Editing a nanobody against a 4-oxalocrotonate tautomerase-like protein

The site on this target, a 4-oxalocrotonate tautomerase-like domain-containing protein from Streptomycetaceae, mixes aromatic rings and leucines with charged side chains, most of them acidic. A binder has to cover the nonpolar parts of these helices and loops while leaving each polar group with a partner or with access to water.

Target sequence: MPHIHIRHYPRDFTAEQLRAIDEAVTAAVTKTFATGEDTVSISVEPVSPEDWEAQVLSEIAARPDLLVKRPGYLNES

Starting nanobody sequence: QVQLQESGGGLVQPGGSLRLSCAASGSTSSVVAYGWYRQPPGKQREWVATIFKNGNTEYADSVKGRFAISRDNAKNTVYLQMNDLKPEDTAVYYCNAMRLTGSSWGQGTQVTVSS

Predicted starting complex, target first:
Amino acid sequence: MPHIHIRHYPRDFTAEQLRAIDEAVTAAVTKTFATGEDTVSISVEPVSPEDWEAQVLSEIAARPDLLVKRPGYLNES
Amino acid sequence: QVQLQESGGGLVQPGGSLRLSCAASGSTSSVVAYGWYRQPPGKQREWVATIFKNGNTEYADSVKGRFAISRDNAKNTVYLQMNDLKPEDTAVYYCNAMRLTGSSWGQGTQVTVSS
Repeated sequence: MPHIHIRHYPRDFTAEQLRAIDEAVTAAVTKTFATGEDTVSISVEPVSPEDWEAQVLSEIAARPDLLVKRPGYLNES
Repeated sequence: QVQLQESGGGLVQPGGSLRLSCAASGSTSSVVAYGWYRQPPGKQREWVATIFKNGNTEYADSVKGRFAISRDNAKNTVYLQMNDLKPEDTAVYYCNAMRLTGSSWGQGTQVTVSS
């Protein structure tokens, strides 16, 4: 019973964009988990940029073992 | 630590332009993103624009197409080009430097858009 919580910088999504997110994410999760589509839940939450460090980056720093994909802005150049 | 100093604020007529500057000093290599925020009179501070270390940019909807954030790495300076200014853009503008383990804020520069 996977739940996916997507946090992002503020922007408005159209219904078409939300459906595209649902289709792509649901397909990837159902395949990898070998589970049905109706077991998947997806939430999409805008996060204030002022709170991004405290909410998002702090979690990455606390549990780097959970991070599957490191964003490019955190890489050493 | 990172220190930030804003400049370039002032009084401008509606439809006018200003360029704000944010000079960064200290441990600037640790900064993952620079941002501009603003606090209108009697309102909460609100996000304006962000430029990430990799060069990507993000804008609040209220300023898209009118404002442009940029960076000069050689000068350790971040800019906010503000065009087609409106009375609702009147605020104290703050620069922010986001690091993995915290943020630094400038002191702010006043922008007033009035006829």

All structures and outcomes here come from computation, and none has been measured in an experiment. Residues are numbered sequentially along each chain, without an antibody numbering scheme. Each step edits the parent, meaning the best nanobody design so far.

Step 1. Problem: The edit is F to I at position 52, in CDR2, where the phenylalanine rests against target Y9 and Y73. Can one hydrophobic side chain stand in for another? Solution: Predicted affinity falls, and the parent stays. The variant cannot be placed reliably on the target, so its contacts are unknown. A flat ring probably fits against two tyrosines better than a branched chain does.

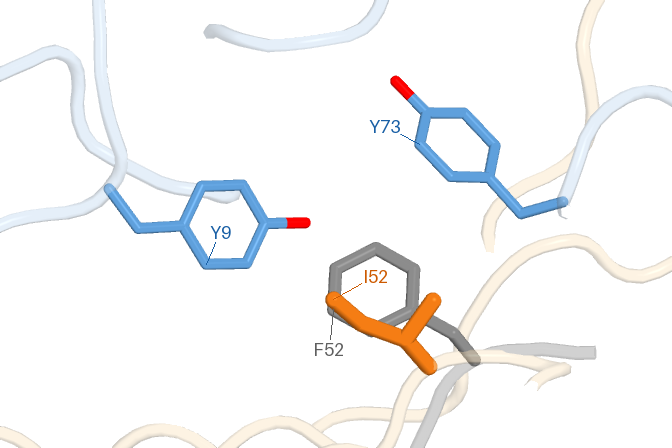
F to I at position 52 beside target Y9 and Y73, with the old side chain in gray, the new one in orange and target residues in blue. These views use one predicted model apiece and draw its polar contacts as dashes; the text counts only contacts that most of the models share.

Step 2. Problem: Two edits come together, V to A at position 32 in CDR1 and G to L at position 102 in CDR3. V32 touches target Y73 and L74, and the G102 backbone hydrogen-bonds to target E53. What follows? Solution: The pair is expected to reduce affinity and is dropped. No dependable model of the complex emerges. Lost packing at 32 or crowding at 102 could be responsible.

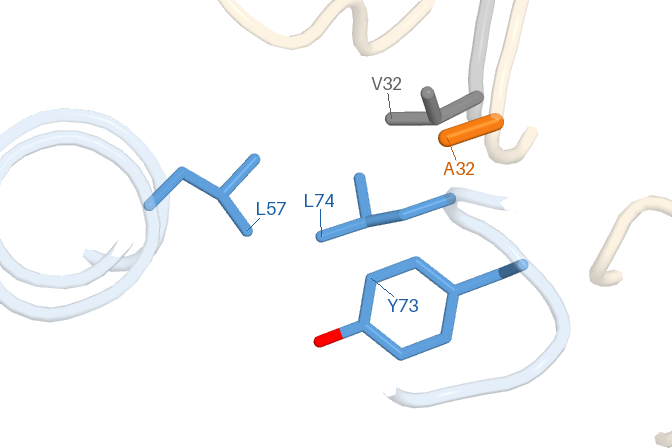
V to A at position 32, with target L57, Y73 and L74.

Step 3. Problem: Binder N54, in CDR2, only grazes target Y73. What does N to Y at position 54 do? Solution: Predicted affinity is lower, so asparagine remains. The binding geometry is uncertain, but a bulky ring may be hard to accommodate here.

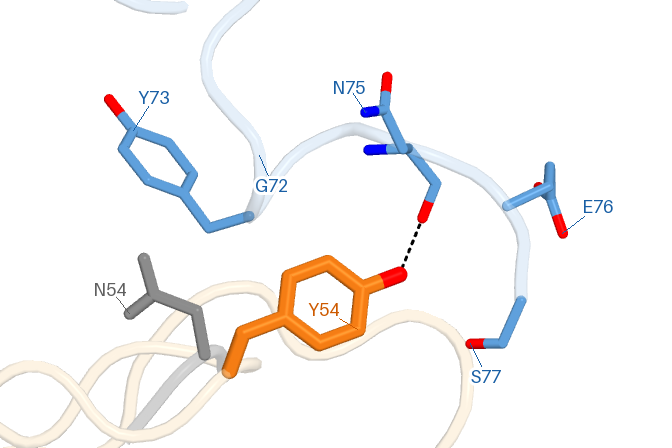
N to Y at position 54, with target G72, Y73, N75, E76 and S77.

Step 4. Problem: The edit T to A at position 50 shortens a CDR2 side chain that lies against target Y9. How does the design respond? Solution: Predicted affinity falls, and the edit is discarded. The new contacts cannot be trusted, though losing both a hydroxyl and a methyl plausibly leaves Y9 less well supported.

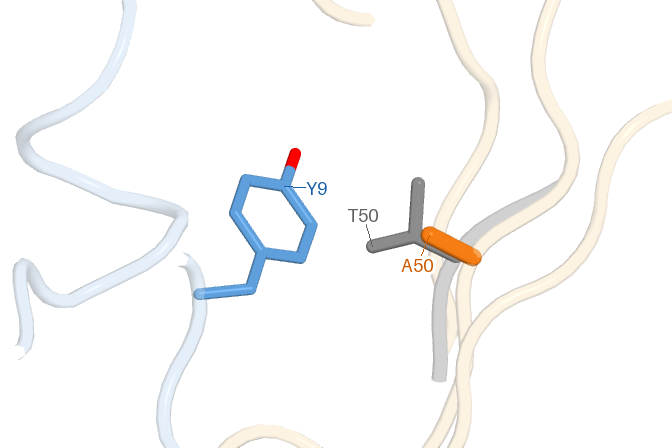
T to A at position 50, with target Y9.

Step 5. Problem: G to T at position 102 adds a side chain where the binder backbone hydrogen-bonds to target E53. What is the effect? Solution: This edit is expected to reduce affinity, and the parent is kept. There is no reliable structure to inspect. The loop may need glycine's small size or flexibility to reach E53.

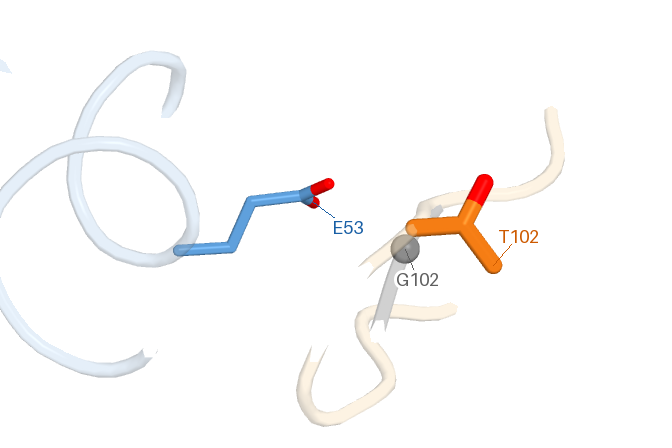
G to T at position 102, with target E53.

Step 6. Problem: Binder A33, in CDR1, has no consistent contact with the target. Does A to L at position 33 matter? Solution: Predicted affinity rises sharply, and this design becomes the parent. L33 itself only brushes target Y9, W52 and L57, but hydrogen bonds appear elsewhere: binder Y37 to the target P49 backbone, binder T50 to target Y9, and the binder K53 backbone to that of target Y73. Binder V32 and K53 lose their packing against target Y73, as does binder M98 against target W52. The leucine may fill a gap and seat the nanobody differently, making much of its benefit indirect.

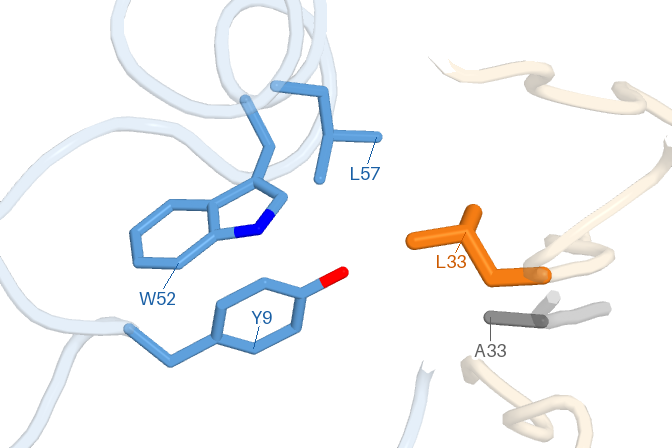
A to L at position 33, with target Y9, W52 and L57.

Step 7. Problem: F to L at position 52 is paired with T to I at position 101. F52 sits against target Y9 and Y73, while T101, in CDR3, scarcely reaches target E53 and A61. How does the pair fare? Solution: Predicted affinity is much lower, with no clear binding arrangement, and neither edit is kept. Step 1 makes the missing ring a suspect, but the edit at 101 may contribute.

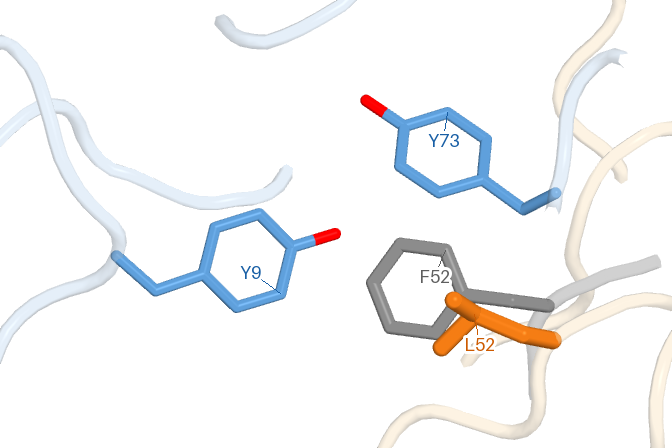
F to L at position 52, with target Y9 and Y73.

Step 8. Problem: Binder N54 now lies against target G72 and Y73, and its backbone hydrogen-bonds to target S77. What comes of N to D at position 54? Solution: Predicted affinity is higher, and the edit is carried forward. D54 keeps the packing and hydrogen-bonds to the Y73 backbone, replacing the bond to S77. Binder V32 and K53 regain packing against Y73, and binder W47 meets target P10, while K53 gives up its backbone bond to Y73 and its packing against target L74 and N75. Aspartate is close to asparagine in size, so it probably changes the bonding pattern without crowding the site.

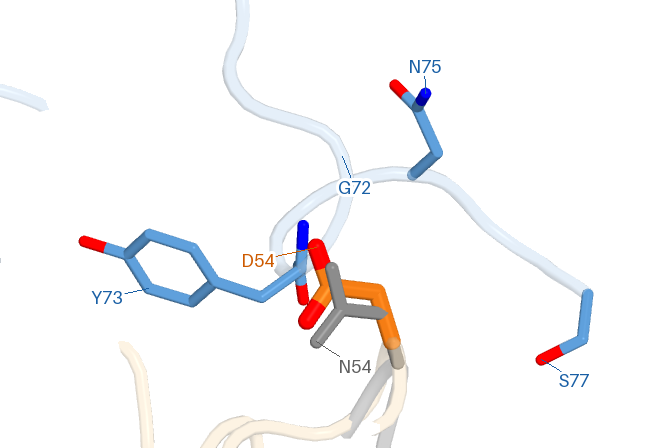
N to D at position 54, with target G72, Y73, N75 and S77.

Step 9. Problem: The edits are K to R at position 53 in CDR2 and S to T at position 103 in CDR3. K53 leans on target Y73, and S103 has no regular partner on the target. What happens? Solution: Together they are expected to enhance affinity, and both enter the parent. R53 still touches Y73 and hydrogen-bonds to the backbone of target Y73, L74 and N75, while T103 hydrogen-bonds to target E53. Arginine's several donors likely suit a run of backbone carbonyls, but the credit cannot be divided between the edits.

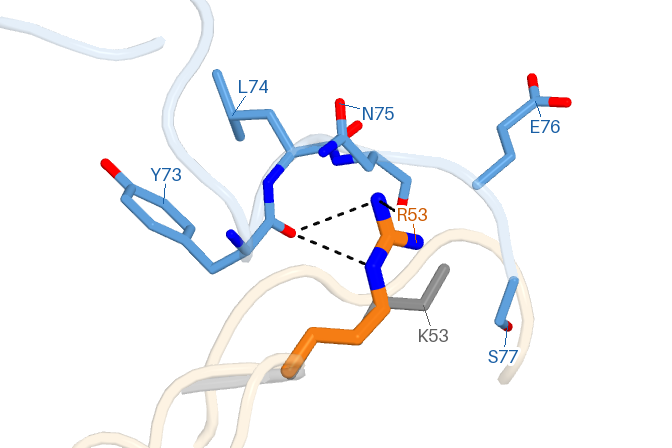
K to R at position 53, with target Y73, L74, N75, E76 and S77.

Step 10. Problem: L to S at position 33 accompanies T to I at position 103. L33 lightly touches target Y9 and W52, and T103 hydrogen-bonds to target E53. What is the result? Solution: Predicted affinity falls steeply, so the parent stands. S33 makes no lasting contact, and I103 only skims target E50. The bonds from binder Y37 to target P49 and from binder G102 to E53 disappear, and binder M98 trades E50 for target L57. Undoing the gain of step 6 is a plausible cause, although isoleucine may also disturb CDR3.

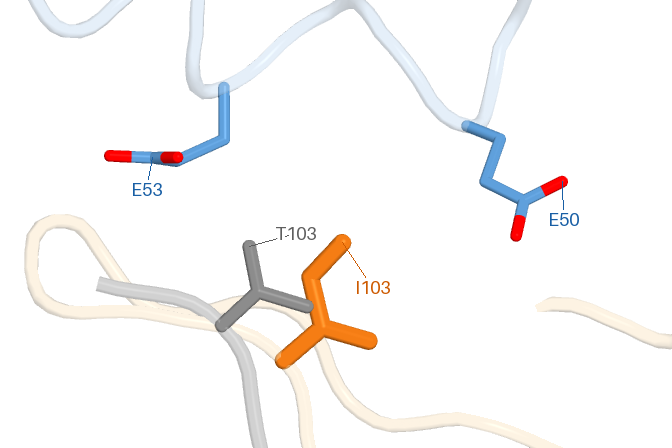
T to I at position 103, with target E50 and E53.

Step 11. Problem: Binder R53 rests on target Y73 and bonds to the backbone from Y73 to N75. How does R to L at position 53 compare? Solution: Predicted affinity is lower, and arginine stays. Leucine preserves the packing but cannot form the hydrogen bonds, which suggests that they are much of arginine's value.

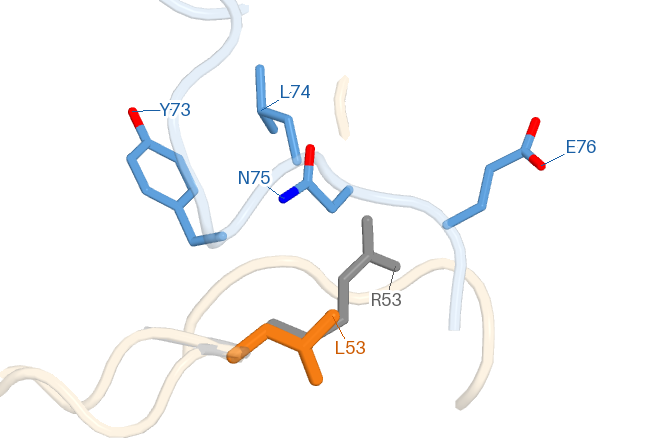
R to L at position 53, with target Y73, L74, N75 and E76.

Step 12. Problem: Binder E58, in CDR2, touches target Y9 and now forms a salt bridge with target R11. What does E to L at position 58 bring? Solution: It is expected to reduce affinity and is set aside. L58 still contacts Y9, but the salt bridge is gone, as is the bond from binder G102 to target E53. These losses apparently outweigh any relief from binder D61 no longer sitting near the like charge of target D12.

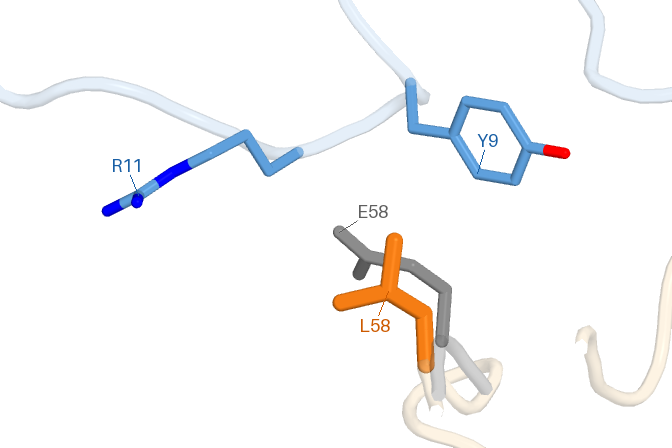
E to L at position 58, with target Y9 and R11.

Step 13. Problem: R to Y at position 99 replaces a CDR3 residue in marginal contact with target E53 and L57. How does it turn out? Solution: Predicted affinity is essentially unchanged, and the parent is retained. Y99 is just as peripheral, which may explain the tolerance. Binder L100 stops packing against L57, and binder T103 exchanges its hydrogen bond to E53 for packing, so neither original contact appears indispensable.

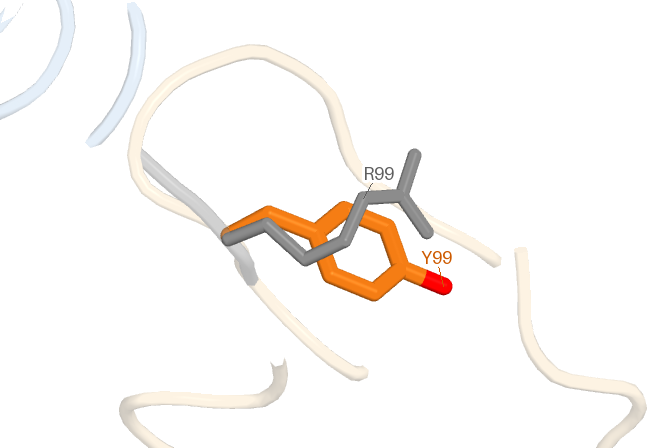
R to Y at position 99, with no target residue near enough to be drawn.

Step 14. Problem: The binder G102 backbone hydrogen-bonds to target E53 in this parent too. What does G to I at position 102 do? Solution: Predicted affinity is far lower, and glycine remains. I102 loses the bond and hardly reaches E53. As with threonine, a branched side chain probably hinders the backbone's close approach.

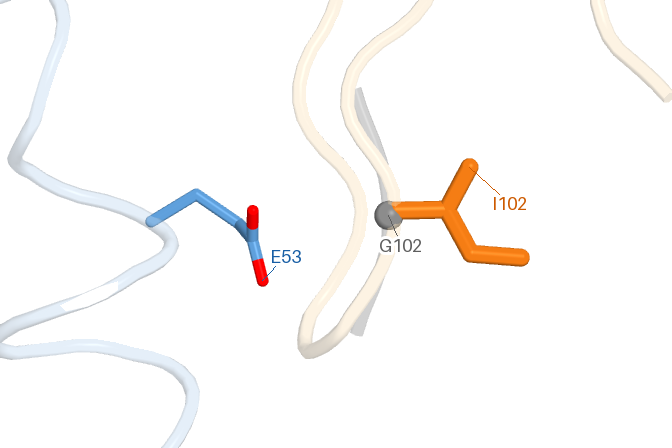
G to I at position 102, with target E53.

Step 15. Problem: V to Y at position 32 is combined with G to N at position 102. V32 nestles against target Y73 and L74, and G102 makes its backbone bond to target E53. What is the outcome? Solution: Predicted affinity falls a long way, and both edits are dropped. The complex is too uncertain for contacts to be read. Tyrosine may overfill its space, or asparagine may disrupt the CDR3 loop.

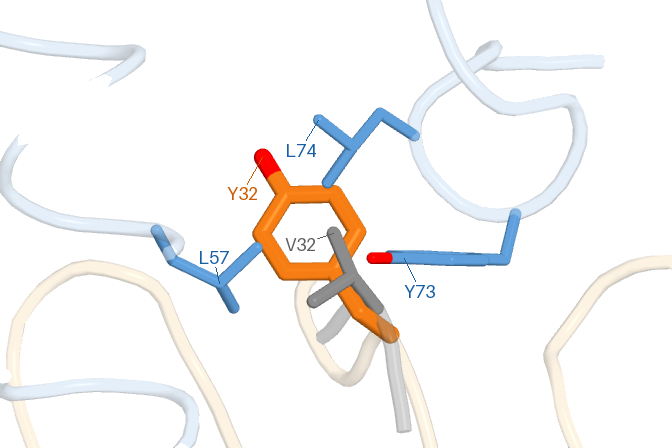
V to Y at position 32, with target L57, Y73 and L74.

Step 16. Problem: F to G at position 52 removes the side chain that contacts target Y9 and Y73. How does the design fare? Solution: The edit is expected to reduce affinity greatly and is not kept. No trustworthy placement results. Glycine presumably leaves a gap beside both tyrosines and may also loosen CDR2.

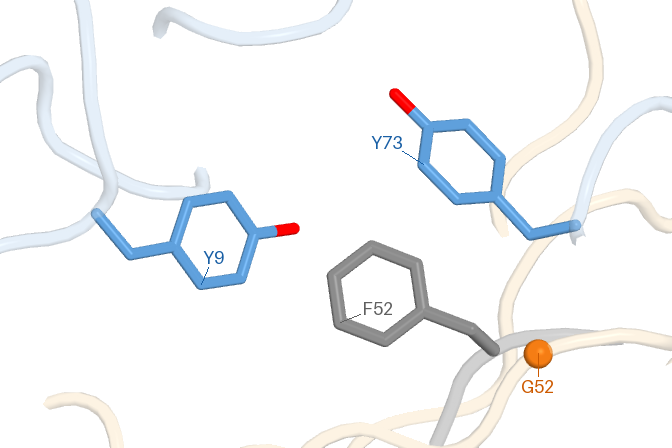
F to G at position 52, with target Y9 and Y73.

The best design overall comes from step 9 and carries A to L at position 33, K to R at position 53, N to D at position 54 and S to T at position 103. Its predicted affinity is far higher than that of the starting nanobody, and its interface is modelled with moderate confidence.

Final sequence: QVQLQESGGGLVQPGGSLRLSCAASGSTSSVVLYGWYRQPPGKQREWVATIFRDGNTEYADSVKGRFAISRDNAKNTVYLQMNDLKPEDTAVYYCNAMRLTGTSWGQGTQVTVSS

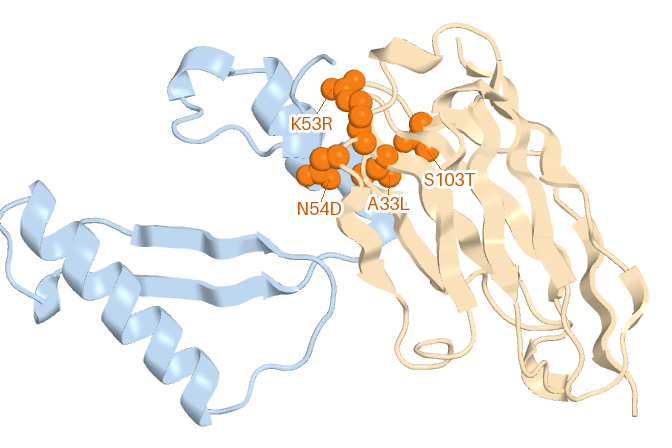
The whole final complex, with the target in pale blue, the binder in pale orange and the side chains that differ from the start as orange spheres.

Around target Y9 and Y73, the predictions favor a binder with phenylalanine at 52, threonine at 50 and leucine at 33, the last seemingly for how it seats the whole interface. They also favor specific polar partners: arginine at 53 and aspartate at 54 for the target backbone around Y73, and glutamate at 58 for target R11. At target E53 they favor glycine at 102, while threonine at 103 adds a hydrogen bond whose separate worth is unknown.

In the model, binder V32 and L100 cover target L74, and binder Y37, R45, W47, M98 and W105 engage the helix that starts at target P49, though none of these is edited alone. Position 99 tolerates tyrosine. The predictions argue against removing the ring at 52, trimming 50, placing a bulky ring at 54, adding a side chain at 102, or trading the polar contacts at 53 and 58 for hydrophobic packing alone.